# Reshaping a nanobody against a cyanobacterial plasmid stabilization protein

The surface this nanobody covers on its target, a plasmid stabilization system protein from Cyanophyceae, is made of a short strand and the neighbouring helices. It mixes hydrophobic side chains with polar and charged ones.

Target sequence: MIYQVSITTLAFRDADNAYQWFRASNEQFANEWFKGLIEAIDTLQQLPSLCTLAPESKEFDREIRQLLYKKSKTNCYRIIFGIVESSVIIYRIRHTSQQYLSKEGFDI

Starting nanobody: QVQLQESGGGLVQPGGSLRLSCAASGTNSFEFFGGWYRQAPGKERELVASIFGKGIIYYAESVEGRFTISRDNVKNTLYLQMNSLKPEDTAMYYCRDRLYNSWGQGTQVTVSS

Positions are numbered sequentially along each chain, not by an antibody scheme. All structures here, and the effect of each change on binding, are inferred by computation rather than measured.

At the start, the binder's CDR2 loop lies along target V5 and I7 and reaches target F12, F34, I38 and D42. CDR1 meets the helix carrying target F34 and I38, while CDR3 sits by target Y19 and R23. Each round makes a change to the running best, initially the starting nanobody, and is judged against it.

## Y to F at position 58

Does binding go down after this change? No, it is predicted to stay level. Binder Y58, in CDR2, rests against target I7, T8, T9 and F12, and phenylalanine keeps all but the F12 contact. The ring seems to do the job without its hydroxyl. The change is not kept.

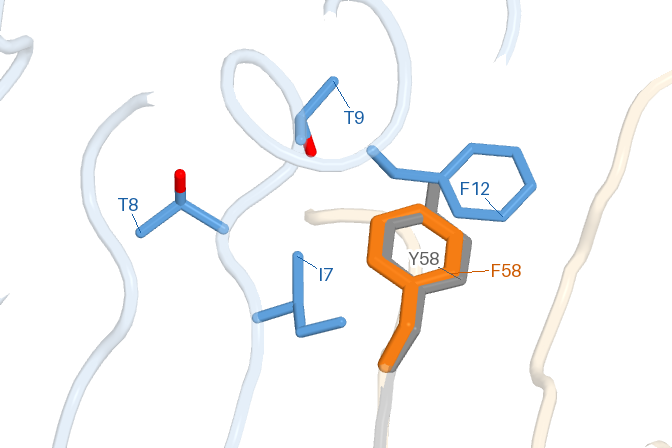
Y to F at position 58 beside target I7, T8, T9 and F12, with the old side chain gray, the new one orange and the target's residues blue. Throughout, dashed lines are the polar contacts of just the one model drawn; a bond that most other predictions lack is treated as absent in the text.

## Y to H at position 100

What does histidine here do to binding? It impairs predicted binding. Binder Y100, in CDR3, lies against target Y19, Q20 and R23 and hydrogen-bonds to Q20. The smaller histidine finds no lasting contact, and binder L99 loses target Y19 and F34. Binder F52 gains target I7 and binder R98 forms a salt bridge with target D16, apparently without making up the loss. Tyrosine stays.

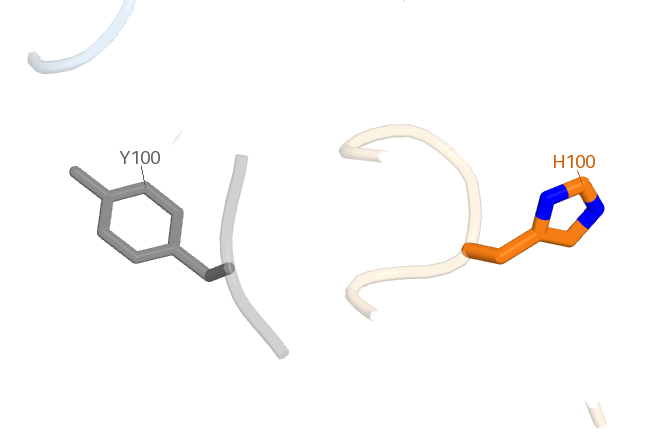
Y to H at position 100, with the old binder laid onto the new pose and no target residue near enough to draw.

## Y to E at position 100

Is this variant going to bind worse? Yes, it is expected to. Glutamate could in principle pair with target R23, but it settles against nothing, and tyrosine's contacts with target Y19, Q20 and R23 disappear. A negative charge seems a poor substitute for the broad ring, and the change is dropped.

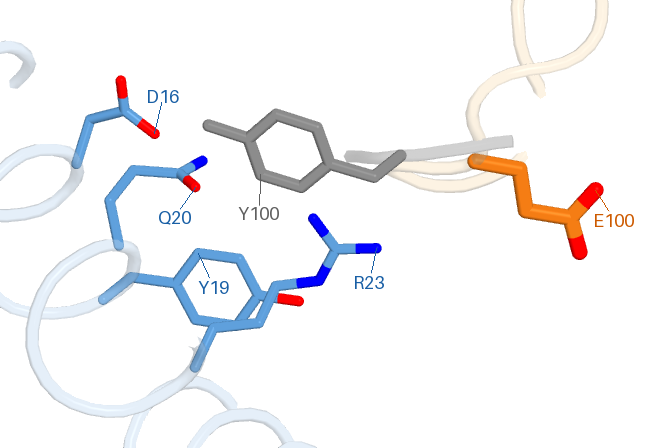
Y to E at position 100, with target D16, Y19, Q20 and R23.

## G to R at position 53

Does arginine here weaken binding? Yes, the predicted loss is large. Binder G53, in CDR2, only grazes target I38 and D42, and with arginine the binder cannot be placed reliably at all. The loop may need glycine's small size or its backbone freedom. Glycine stays.

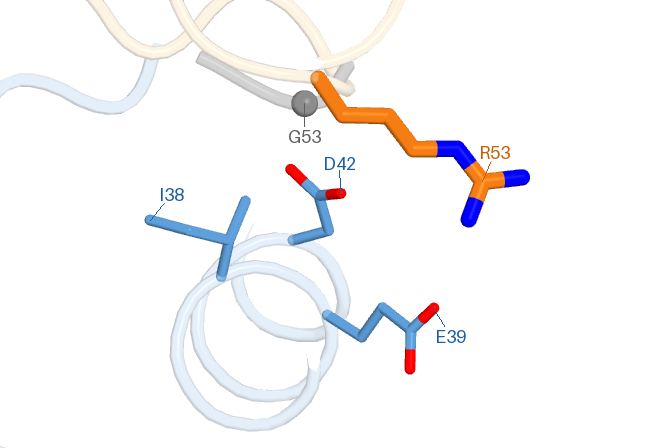
G to R at position 53, with the variant laid onto the earlier design's pose near target I38, E39 and D42.

## F to I at position 32

Does this change favour binding or disfavour it? The prediction is that it favours binding. Binder F32, in CDR1, touches target F34, K35 and I38. Isoleucine keeps F34 and K35 but gives up I38, while binder I56 picks up target S6. A compact hydrophobic side chain may sit more easily against this helix, though the contacts alone do not explain the gain. This variant becomes the running best.

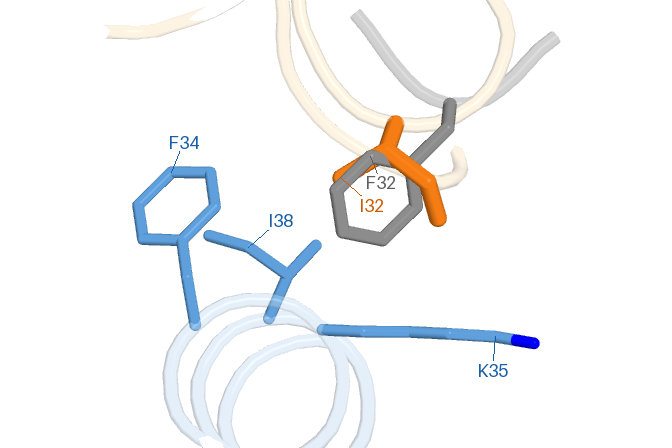
F to I at position 32, with target F34, K35 and I38.

## L to F at position 99

What affinity change is expected from this variant? A large decrease. Binder L99, in CDR3, nestles among the aromatic target residues F12, Y19 and F34, and phenylalanine touches the same ones. The contacts therefore give no clear reason, though a rigid ring may fit this space less well than leucine. Leucine stays.

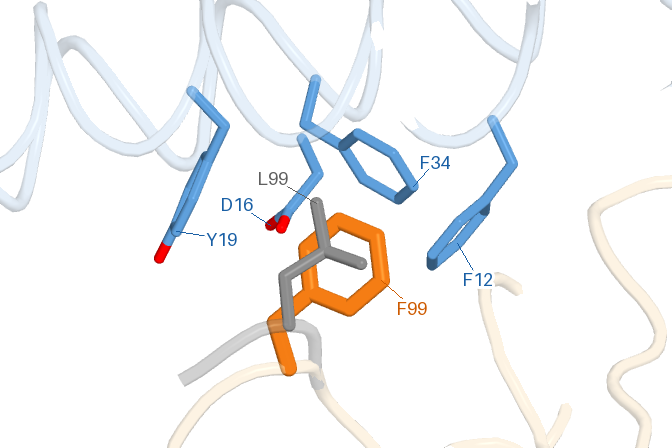
L to F at position 99, with target F12, D16, Y19 and F34.

## Y to S at position 100

After this change, does binding go down? Yes, it is predicted to fall sharply. In the running best, binder Y100 leans on target R23, whereas serine makes no stable contact. It keeps a hydroxyl but is probably too short to reach the helix. The change is discarded.

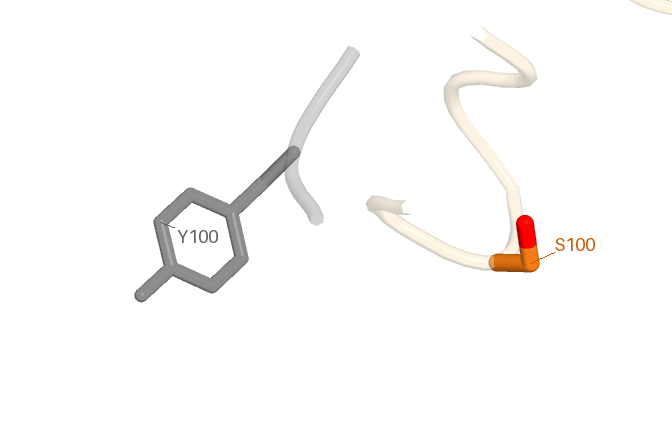
Y to S at position 100, with the old binder laid onto the new pose and no target residue close enough to show.

## G to S at position 53

What does serine here do to binding? It severely impairs predicted binding. Glycine's light touch on target I38 and D42 gives way to a complex with no dependable arrangement. Serine is small and uncharged, which suggests that even a modest side chain is unwelcome here. Glycine stays.

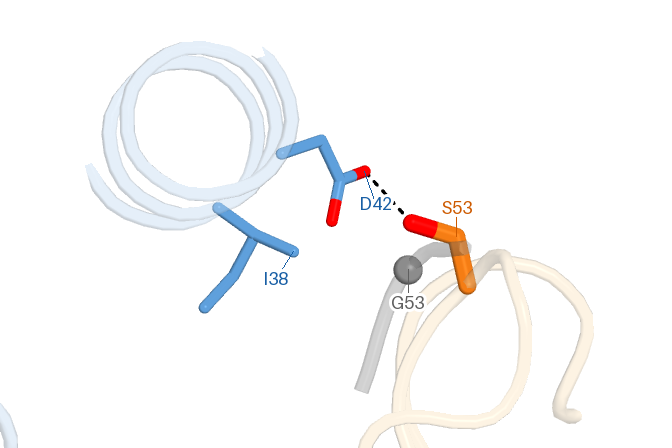
G to S at position 53, with target I38 and D42.

## F to M at position 52

Is the methionine variant going to bind worse? No, it is predicted to bind better. Binder F52, in CDR2, contacts target F12, F34 and I38, and methionine keeps F12 and I38. Binder I32 now reaches target I38, while binder I56 lets go of target S6. A flexible hydrophobic chain may let its neighbours settle better around this patch. The running best now carries both I32 and M52.

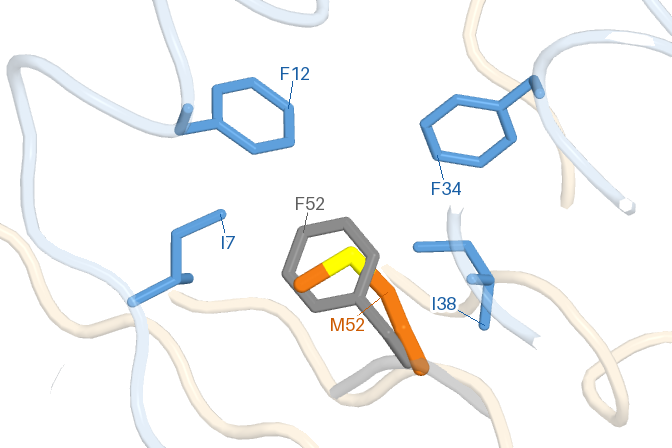
F to M at position 52, with target I7, F12, F34 and I38.

## F to V at position 33

Does valine here weaken binding? Yes, greatly, according to the prediction. Binder F33, in CDR1, spans target F12 and F34. Valine reaches only F34, and binder I32 loses target I38. The large ring appears necessary to bridge these aromatic residues, and it stays.

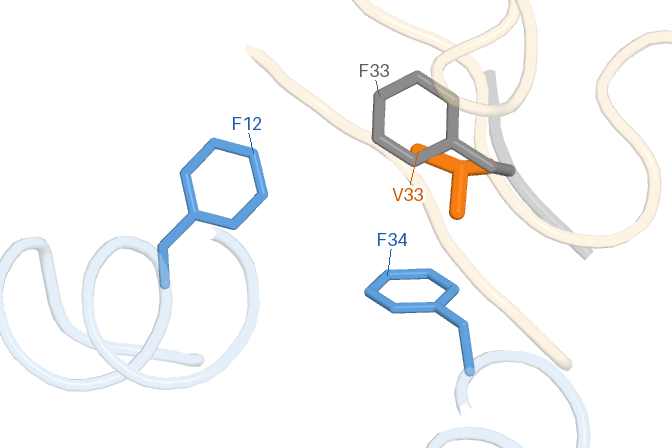
F to V at position 33, with target F12 and F34.

## G to Y at position 53

Does this change favour binding or disfavour it? It strongly disfavours predicted binding. Where glycine skims target I38 and D42, tyrosine presses on target K35, I38 and E39 and hydrogen-bonds to E39. Binder M52 gains target F34, and binder R98 gains a backbone hydrogen bond with target Y19.

However, binder K54 loses its backbone hydrogen bonds with target D42 and Q45, and binder I32 loses target I38. As with arginine and serine, a side chain here probably disturbs the seating of the loop. Glycine stays.

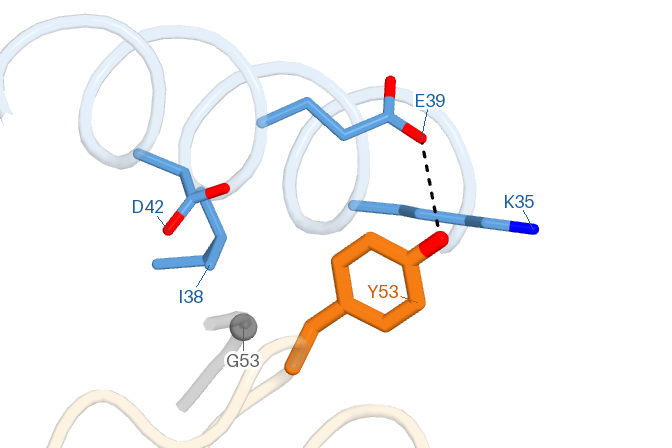
G to Y at position 53, with target K35, I38, E39 and D42.

## I to R at position 56

What is the expected affinity change with arginine here? A steep decrease. Binder I56, in CDR2, tucks between target V5 and I7 on the strand and target I38 and I41 on the helix. The variant has no trustworthy placement, plausibly because a long, charged side chain is costly to bury in this greasy groove. Isoleucine stays.

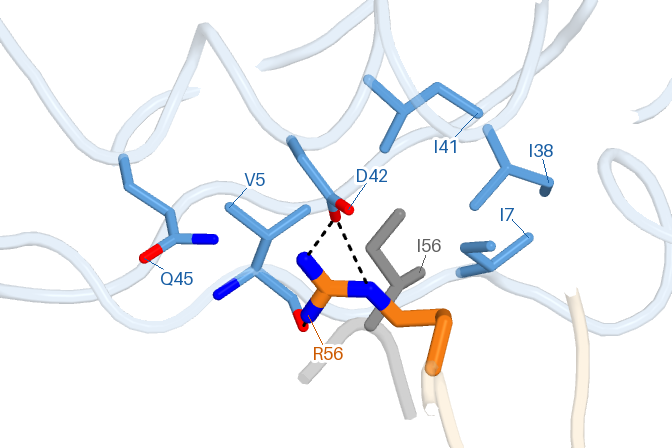
I to R at position 56, with target V5, I7, I38, I41, D42 and Q45.

## Y to F at position 100

Does binding go down after this change? Yes, it is predicted to drop. Binder Y100 now rests on target Y19 and R23, but phenylalanine holds neither. Binder L99 also leaves target F12, Y19 and F34 for target N31. Given the results with histidine, glutamate and serine, this position seems to need both the ring and the hydroxyl of tyrosine, which stays.

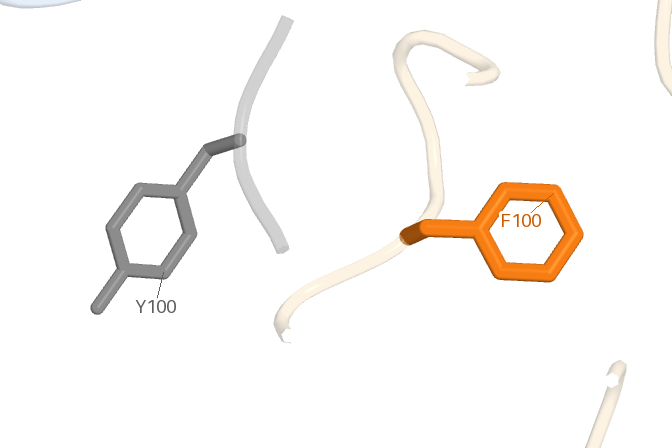
Y to F at position 100, with the old binder laid onto the new pose and no target residue within drawing distance.

## M to Q at position 52

What does glutamine here do to binding? It impairs predicted binding badly. Binder M52 touches target F12 and I38, and glutamine keeps only I38. Binder I32 also loses target I38, and binder Y58 loses target I7. Glutamine is close to methionine in size, so its polar amide is the likely problem on this hydrophobic patch. Methionine stays.

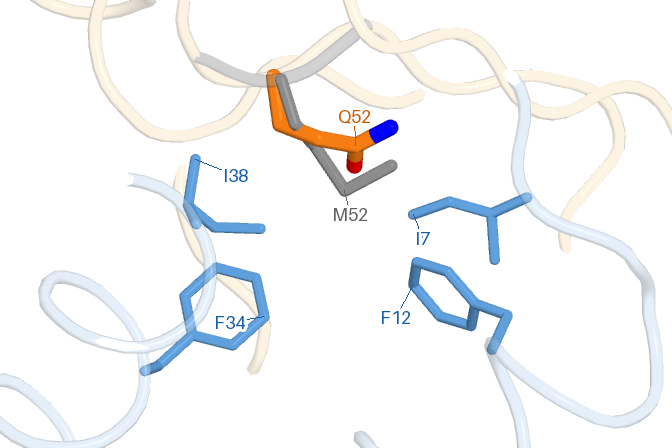
M to Q at position 52, with target I7, F12, F34 and I38.

## S to T at position 50

Is the threonine variant going to bind worse? No, it is expected to bind about equally. Binder S50, in CDR2, just brushes target F12. Threonine, with its extra methyl group, makes fuller contact with that ring but brings no evident benefit. The running best is unchanged.

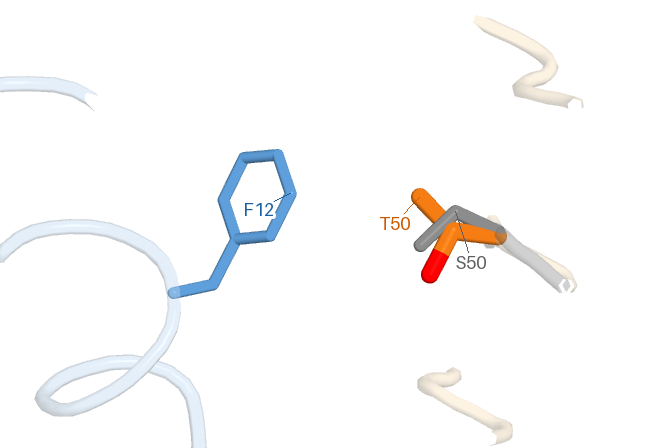
S to T at position 50, with target F12.

## S to I at position 50

Does isoleucine here weaken binding? No, predicted binding looks unaffected. Isoleucine sits against target F12, which serine hardly reaches, while binder M52 trades target F12 for target I7. The contacts may simply be redistributed with no net gain. Serine stays.

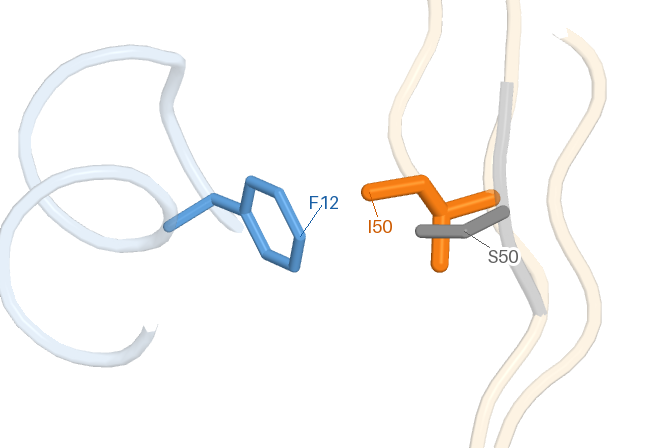
S to I at position 50, with target F12.

## I to T at position 57

Does this change favour binding or disfavour it? Neither, the prediction suggests. Binder I57, in CDR2, forms backbone-to-backbone hydrogen bonds with target V5 and I7. Threonine keeps them, although binder M52 loses target F12. Such pairing does not use the side chain, and both β-branched residues suit a strand, which may explain the tolerance. The change is not adopted.

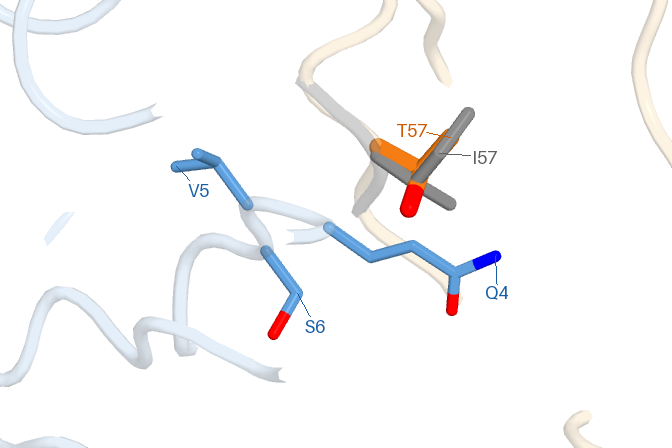
I to T at position 57, with target Q4, V5 and S6.

## K to R at position 54

What affinity change is expected from this swap? None to speak of. Binder K54, in CDR2, lies against target D42 and makes backbone hydrogen bonds with target D42 and Q45. Arginine does the same, as one might expect of another long, positive residue. Lysine stays.

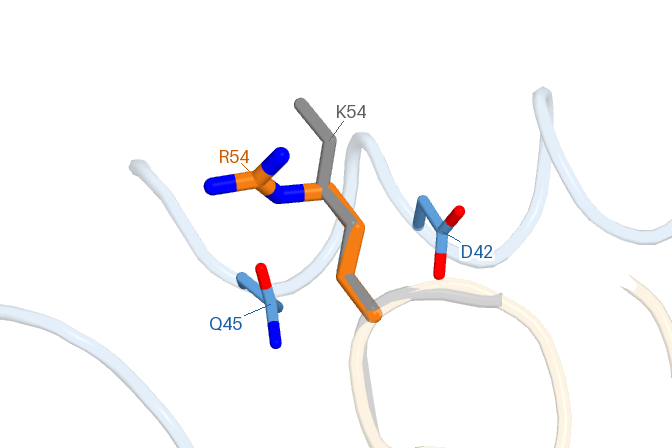
K to R at position 54, with target D42 and Q45.

## L to Y at position 99

After this change, does binding go down? Yes, it is predicted to weaken. Tyrosine keeps leucine's contacts with target F12, Y19 and F34 and also touches and hydrogen-bonds to target D16, but binder I32 loses target I38. As with phenylalanine, a ring may be an awkward fit here, and the new hydrogen bond apparently does not offset that. Leucine stays.

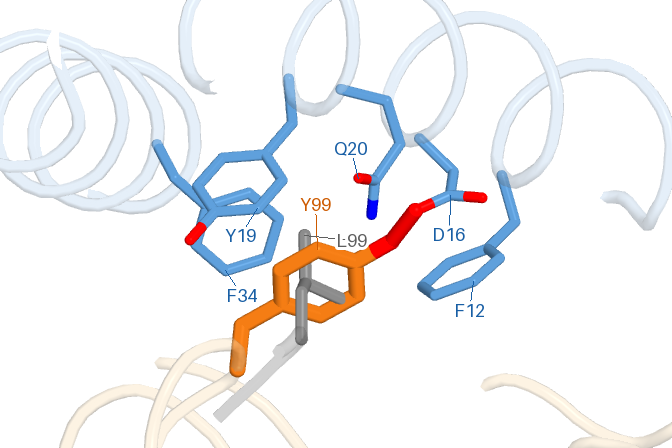
L to Y at position 99, with target F12, D16, Y19, Q20 and F34.

## What this target wants from a binder

The best design overall carries F to I at position 32 and F to M at position 52. It is predicted to bind far better than the starting nanobody, and its modelled interface is confident.

Final nanobody: QVQLQESGGGLVQPGGSLRLSCAASGTNSFEIFGGWYRQAPGKERELVASIMGKGIIYYAESVEGRFTISRDNVKNTLYLQMNSLKPEDTAMYYCRDRLYNSWGQGTQVTVSS

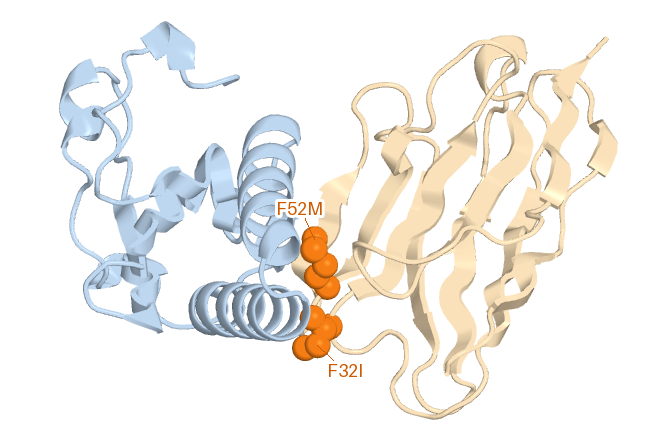
The whole final complex, with the target pale blue, the binder pale orange and the side chains that differ from the start as orange spheres.

The predictions favour a well-fitted hydrophobic cover over target F12, F34 and I38. On the binder, that means compact isoleucine at 32, an aromatic ring at 33, flexible methionine at 52 and leucine at 99, with framework L47 also against target F12. Binder I56 fills the groove between strand and helix, and binder Y100 holds the edge at target Y19 and R23.

Backbone hydrogen bonds tie binder position 57 to target V5 and I7, and binder position 54 to target D42 and Q45, with glycine favoured next door at 53. The similar side chains tried at binder positions 54, 57 and 58 make little predicted difference, as do threonine and isoleucine at 50.

The predictions argue against adding a side chain at binder position 53, shrinking 33, putting polarity at 52 or charge at 56, placing a ring at 99, or replacing tyrosine at 100. Extra contacts alone are a poor guide, since on this surface the computed gains seem to come from fit.